Reshaping a nanobody against ribosomal protein bS6

A methionine sits on a strand of bS6, a protein of the bacterial small ribosomal subunit, with nanobody side chains from CDR1, CDR2 and CDR3 gathered around it. Every structure and binding effect described here is computed, not measured.

The target sequence: MRKYELMLILNPELGDAGAATLLAEVKTELEAVGTKIDKEDIWGVKDLAYKINNSKTGYYVLFNLSLEKGDFFAVTNHFNLKKDIWRNMFVRLED

The starting nanobody: QVQLQESGGGLVQAGGSLRLSCAASGTTLIIEFMGWYRQAPGKERELVAGIFYDGLTLYADSVKGRFTISRDNAKNTVYLQMNSLKPEDTAVYYCAVSIRDRYEKGVYVRYWGQGTQVTVSS

Structure prediction before any mutation:
Amino acid sequence: MRKYELMLILNPELGDAGAATLLAEVKTELEAVGTKIDKEDIWGVKDLAYKINNSKTGYYVLFNLSLEKGDFFAVTNHFNLKKDIWRNMFVRLED
Amino acid sequence: QVQLQESGGGLVQAGGSLRLSCAASGTTLIIEFMGWYRQAPGKERELVAGIFYDGLTLYADSVKGRFTISRDNAKNTVYLQMNSLKPEDTAVYYCAVSIRDRYEKGVYVRYWGQGTQVTVSS
């Protein structure tokens, strides 16, 4: 069973309800490729420590994931097409 | 082999400042994410601040308004300016970078620095 961390940064203007809807879609796609979601850690909207021209905030969520077979290539492509997913980053965890 | 060189830790009085630096070498790939994590005794390692190649930043609530992350893409170097330090900021601070894996498409590998001790005395 391979372990991963998924960092998501979502459009903060979605609000809590919009983020929950988008996260449900994310979890469905992860489960469809055989991913076990070990932990979901919702950080919510985070402000910048220092403001430049435009304040930058993001709604960020961390997942701990387990995958036995396959890969995340198709899922990353789908996530890259979702306009309200500003970042997705799968990181393989060391044994 | 990707290597991370951290510097800037030390002992400081509460209310003081420190600036951490971390230079990454041993790769020609773009470093998509650079971050600072910290681990206090008996606690889990936590993300303090991160910055993407395009400049998008994120901060943990506990450091918001006091810490500023920045990066120099030409030098593959990330910085953490830590102001208004508190005793609860005492931890080993680890630089980490995420780089696309060569073999597993859609996945990054995280490389860790050795850590630098930051101690804030009251």

Numbering is sequential along each chain, not by antibody convention. That methionine is the target's Met89, and the binder's CDR3 pairs backbone to backbone with the stretch just after it. Swaps are always in the binder, and each design is compared with the working design, the best so far.

The E104V, K105V design shows greatly reduced predicted binding. In CDR3, Glu104 forms salt bridges with the target's Arg2 and Arg92 and a hydrogen bond with its Tyr4. Valine can do neither and rests against the target's Asp71. Position 105 still touches the target's Phe73, so the lost glutamate is the likelier cause.

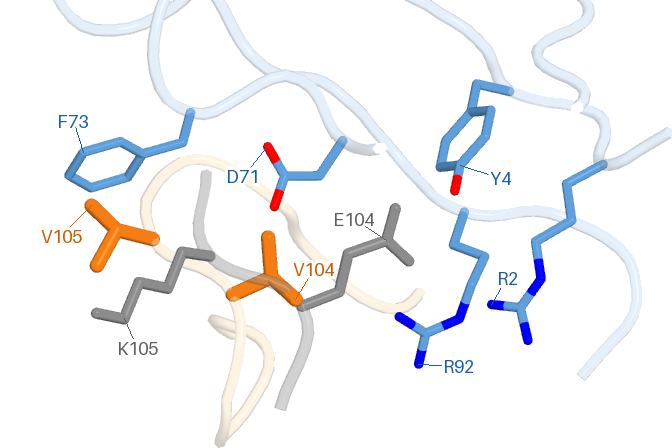
E104V and K105V near the target's Arg2, Tyr4, Phe73 and Arg92, with old side chains gray, new ones orange and target residues blue. The close-ups each come from a single predicted structure, whose polar contacts are dashed; the description keeps to bonds found in a majority of the models.

For G106R with Y108I, predicted affinity declines sharply. Arginine leans on the target's Phe73, which glycine only grazed. Isoleucine keeps the contact with its Met89 but loses the backbone hydrogen bond to its Phe90, and the binder's Glu104 lets go of Arg2. Either swap may distort CDR3.

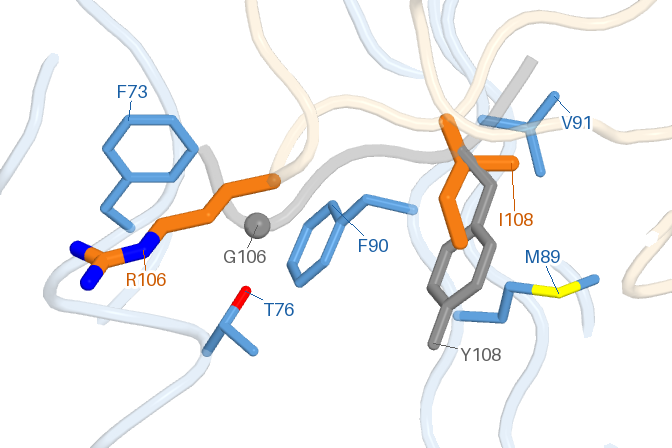
G106R and Y108I near the target's Phe73, Met89 and Phe90.

Taken together, E104Q, Y108F and R110S appear to disfavor binding strongly in the prediction. Gln104 hydrogen-bonds to the target's Arg2, Tyr4 and Arg92 but lacks the charge for salt bridges. Ser110 gives up arginine's salt bridge to the target's Glu5, while Phe108 preserves the backbone pairing. The missing charges are the natural suspects.

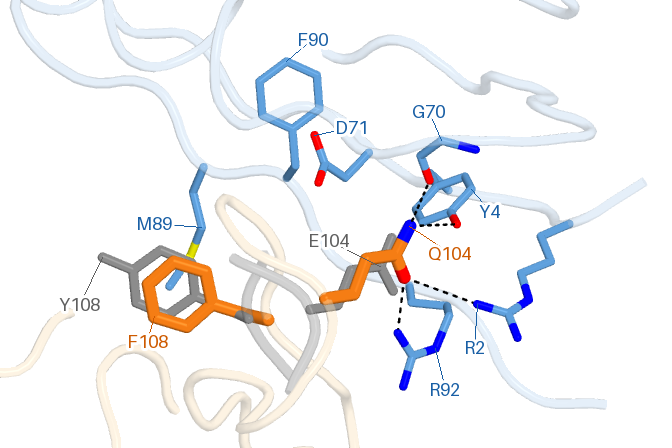
E104Q and Y108F near the target's Arg2, Tyr4, Phe90 and Arg92.

F33W with Y108F renders the modelled binder about as sticky as before, and neither swap is kept. In CDR1, tryptophan covers the target's Met7 and Met89 as phenylalanine did. Phe108 keeps the backbone bonds and adds the target's Val91, suggesting that the tyrosine hydroxyl is dispensable.

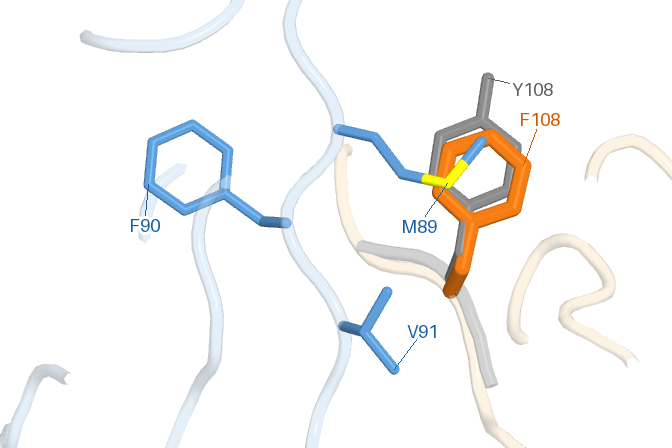
Y108F beside the target's Met89, Phe90 and Val91.

Here D54R with S98T lowers predicted binding. Asp54 in CDR2 has a salt bridge with the target's Arg87; arginine, now of like charge, lies against the target's Tyr50 instead. The binder's Phe52 and Leu56 lose Arg87 too. Thr98 sits closer against the target's Met89 and Val91, evidently without compensating.

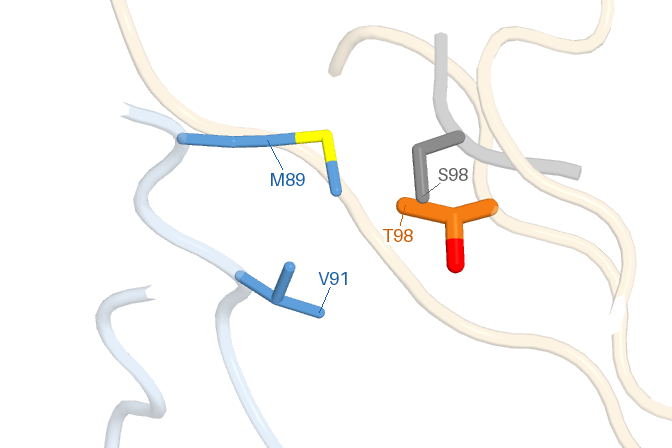
S98T beside the target's Met89 and Val91.

The F33Y, F52W, L56N design shows reduced predicted binding. Tyr33 keeps the target's Met89 but loses its Met7. In CDR2, Trp52 takes up Met7, abandoning the target's Ile9, Arg87 and Met89. Position 56 leaves the target's Lys56 and Arg87 to hydrogen-bond with the backbone of its Tyr50. No swap can be blamed individually.

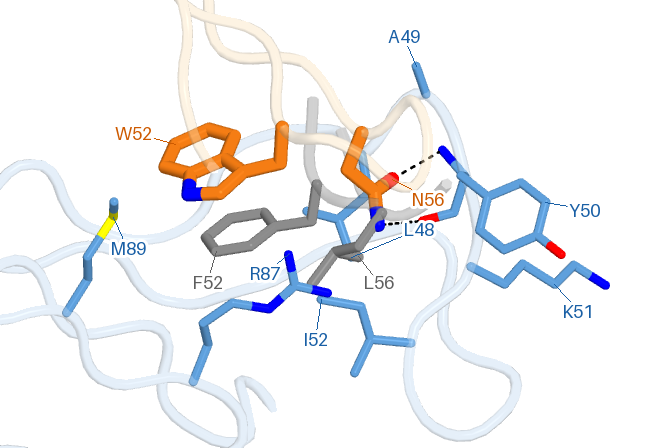
F52W and L56N near the target's Tyr50, Arg87 and Met89.

For F52W, L56N and R102E, predicted affinity improves, and this becomes the working design. Trp52 again meets the target's Met7. Asn56 settles along the target's Leu48 to Tyr50, its amide bonding to the backbone of Ala49 and Tyr50, as leucine cannot. The binder's Leu58 gains the target's Trp43 and Lys46, though Asp54 loses its salt bridge. Position 102 makes no lasting contact before or after. The contrast with the previous design could reflect keeping Phe33, changing the charge at 102, or both.

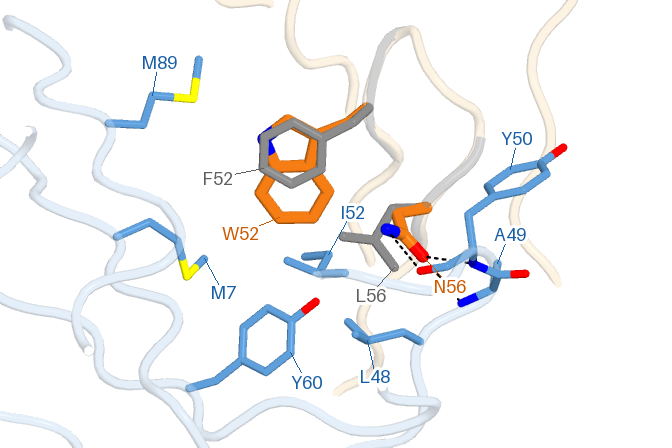
F52W and L56N near the target's Met7, Ala49 and Tyr50, with the old binder laid onto the new pose.

As a pair, Y108F and R110K appear to favor predicted binding, and both are carried forward. Their own contacts do not explain it: Phe108 lies on the target's Met89 and Val91, and Lys110 bridges to its Glu5, as their predecessors did. The gain may come from the binder's Trp52, which now reaches the target's Ile9 and Arg87 and hydrogen-bonds to its Tyr60.

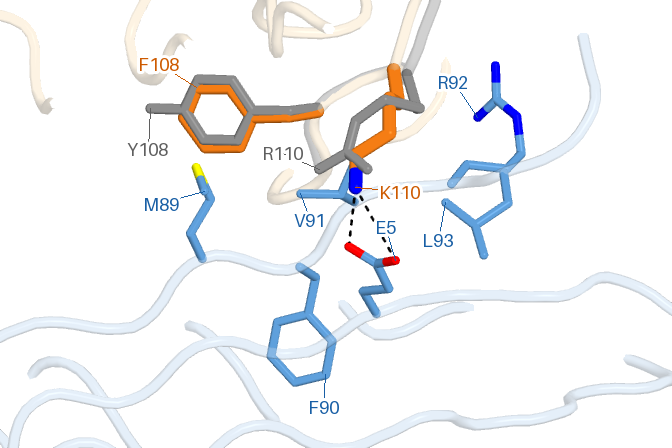
Y108F and R110K beside the target's Glu5, Met89, Val91 and Leu93.

N56I with F108Y renders the modelled binder far less sticky. Isoleucine touches the target's Ile52 but cannot replace asparagine's hydrogen bonds to the Ala49 and Tyr50 backbone, and the binder's Trp52 loses its bond to Tyr60. Position 108 keeps its contacts, which points toward the lost asparagine.

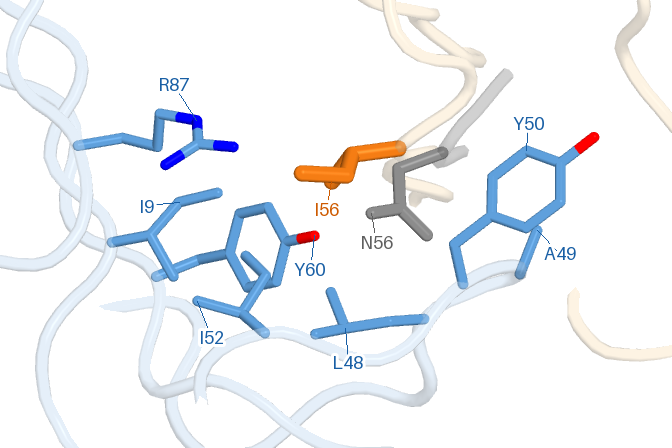
N56I near the target's Ala49, Tyr50, Ile52 and Tyr60.

Here F33W with D101S raises predicted binding, and both join the working design. Trp33 offers a broader ring to the same target methionines, Met7 and Met89. In CDR3, Ser101 surrenders a salt bridge to the target's Arg92, while the binder's Val107 gains Phe90. That bridge seems expendable, but neither swap earns sole credit, and F33W was earlier part of a neutral pair.

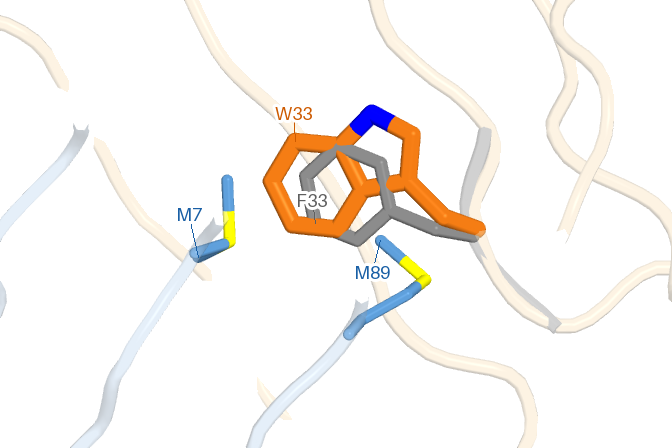
F33W against the target's Met7 and Met89.

The D54Y, L58I, F108L design shows greatly reduced predicted binding. It removes Asp54, which has regained its bridge to the target's Arg87, reshapes the side chain lying on the target's Trp43, Lys46 and Tyr60, and takes a ring off its Met89 and Val91. The complex cannot be modelled reliably, so the new contacts are unknown.

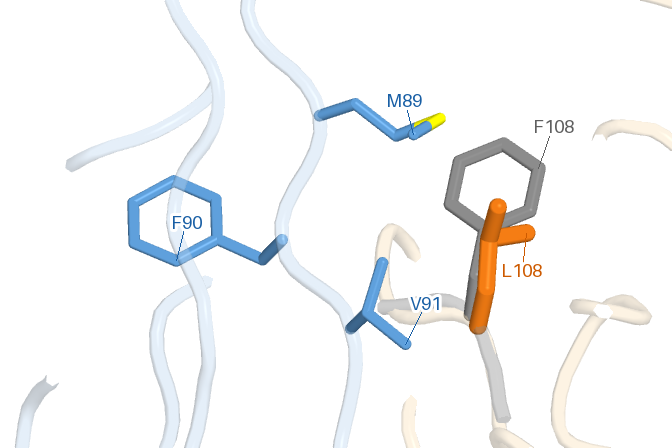
F108L with the target's Met89, Phe90 and Val91.

For W33L with L58A, predicted affinity declines steeply. Both swaps shrink hydrophobic side chains, one over the target's Met7 and Met89, the other against its Trp43 and Tyr60. Lost surface contact is plausible, but again no trustworthy arrangement emerges.

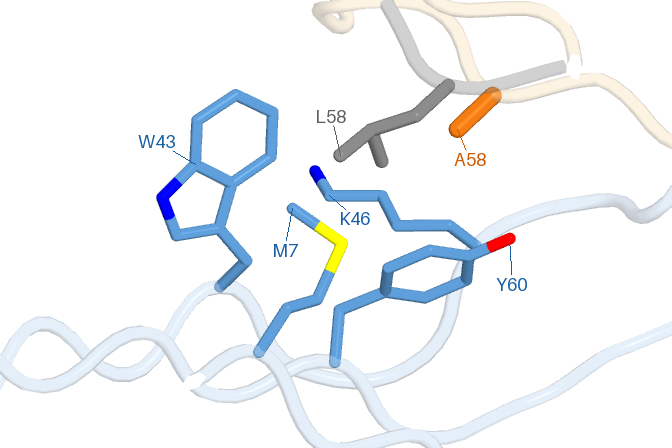
L58A with the target's Trp43, Lys46 and Tyr60.

Together, G55Y and N56F appear to disfavor predicted binding strongly. Tyr55 makes side-chain and backbone contact with the target's Tyr50, which glycine only brushed. Phe56 touches the target's Ile9 and Leu48 but forfeits asparagine's hydrogen bonds, and the binder's links to Tyr60 through Trp52 and Arg87 through Asp54 break. Extra bulk seems to unsettle CDR2.

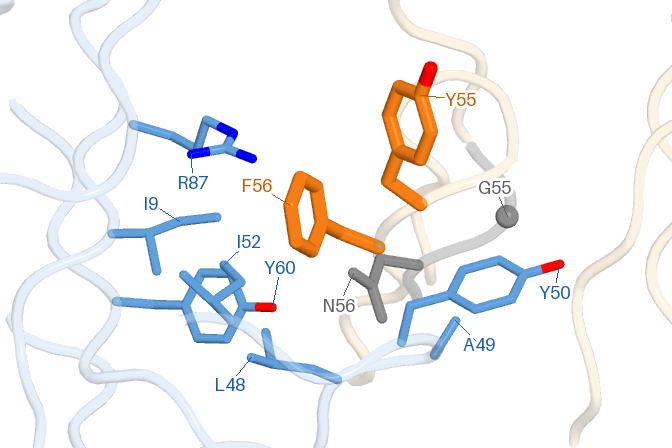
G55Y and N56F near the target's Ile9, Leu48, Ala49 and Tyr50.

V107T, F108Y and K110R leave the modelled binder about as sticky, and are not kept. The more polar Thr107 holds the target's Tyr4 and Arg92 but loses its Phe72, Phe90 and Val91. Tyr108 and Arg110 preserve their positions' contacts, suggesting some latitude here.

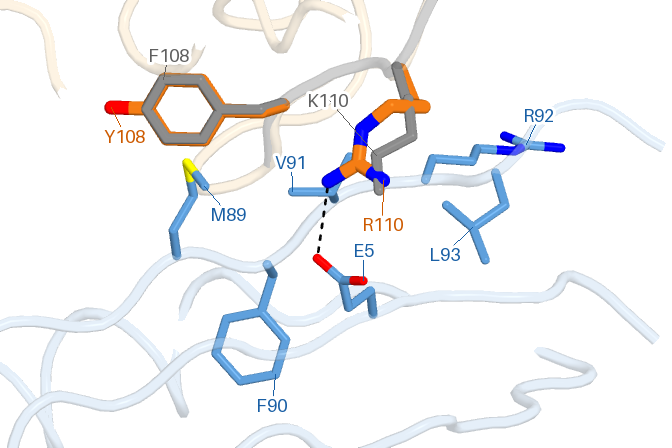
F108Y and K110R beside the target's Glu5, Met89 and Val91.

Here L58I with F108Y lowers predicted binding sharply. Ile58 still touches the target's Trp43, Lys46 and Tyr60, and Tyr108 keeps its partners, so the contacts offer no explanation. Since the previous design tolerated Tyr108, suspicion falls on isoleucine, whose branch next to the backbone may fit poorly.

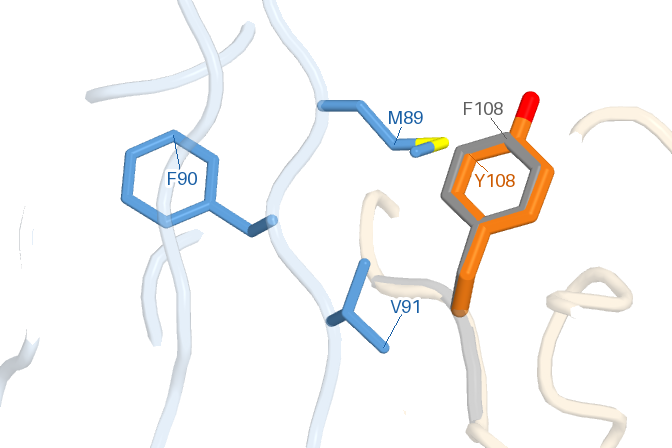
F108Y beside the target's Met89, Phe90 and Val91.

The L58I, K105P design shows greatly reduced predicted binding. Ile58 keeps the target's Trp43 and Tyr60 but loses its Lys46. Pro105 retains the target's Phe73, though it may constrain CDR3. Every design replacing Leu58 fares far worse, which implicates that position, although it is never swapped alone.

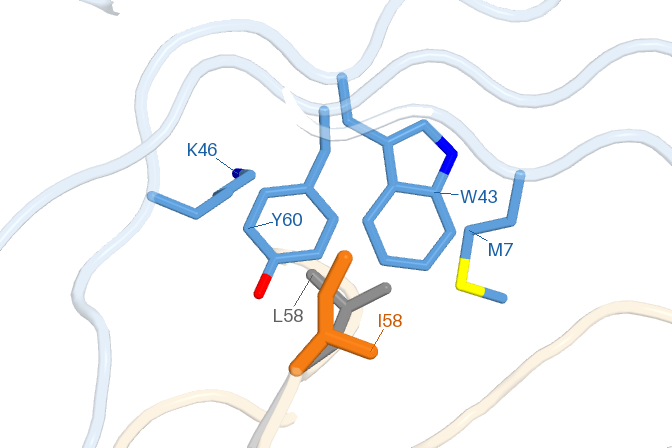
L58I near the target's Trp43, Lys46 and Tyr60.

The best design overall carries F33W, F52W, L56N, D101S, R102E, Y108F and R110K. It is predicted to bind far better than the starting nanobody, with a confidently modelled interface.

Its sequence: QVQLQESGGGLVQAGGSLRLSCAASGTTLIIEWMGWYRQAPGKERELVAGIWYDGNTLYADSVKGRFTISRDNAKNTVYLQMNSLKPEDTAVYYCAVSIRSEYEKGVFVKYWGQGTQVTVSS

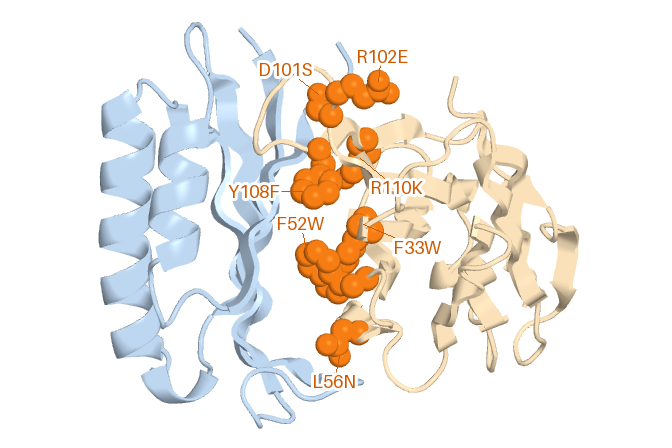
The whole final complex, with the target pale blue, the binder pale orange and side chains that differ from the start as orange spheres.

The predictions favor a binder with aromatic cover for the target's Met7, Met89 and Val91: tryptophans at 33 and 52, and phenylalanine or tyrosine at 108, whose backbone pairs with the target's Phe90 and Arg92. They favor asparagine at 56 to hydrogen-bond with the target's loop backbone at Ala49 and Tyr50, and leucine at 58 against its Trp43 and Tyr60.

Around that core, they favor complementary charges: glutamate at 104 for the target's Arg2 and Arg92, lysine or arginine at 110 for its Glu5 and, less firmly, aspartate at 54 for its Arg87. The framework's bridges to the target's Lys46 and Asp47 remain untested. With the caution that swaps always come in groups, the predictions argue against neutralizing 104, making 56 hydrophobic, putting isoleucine or alanine at 58, and replacing the glycines at 55 and 106 with bulky residues.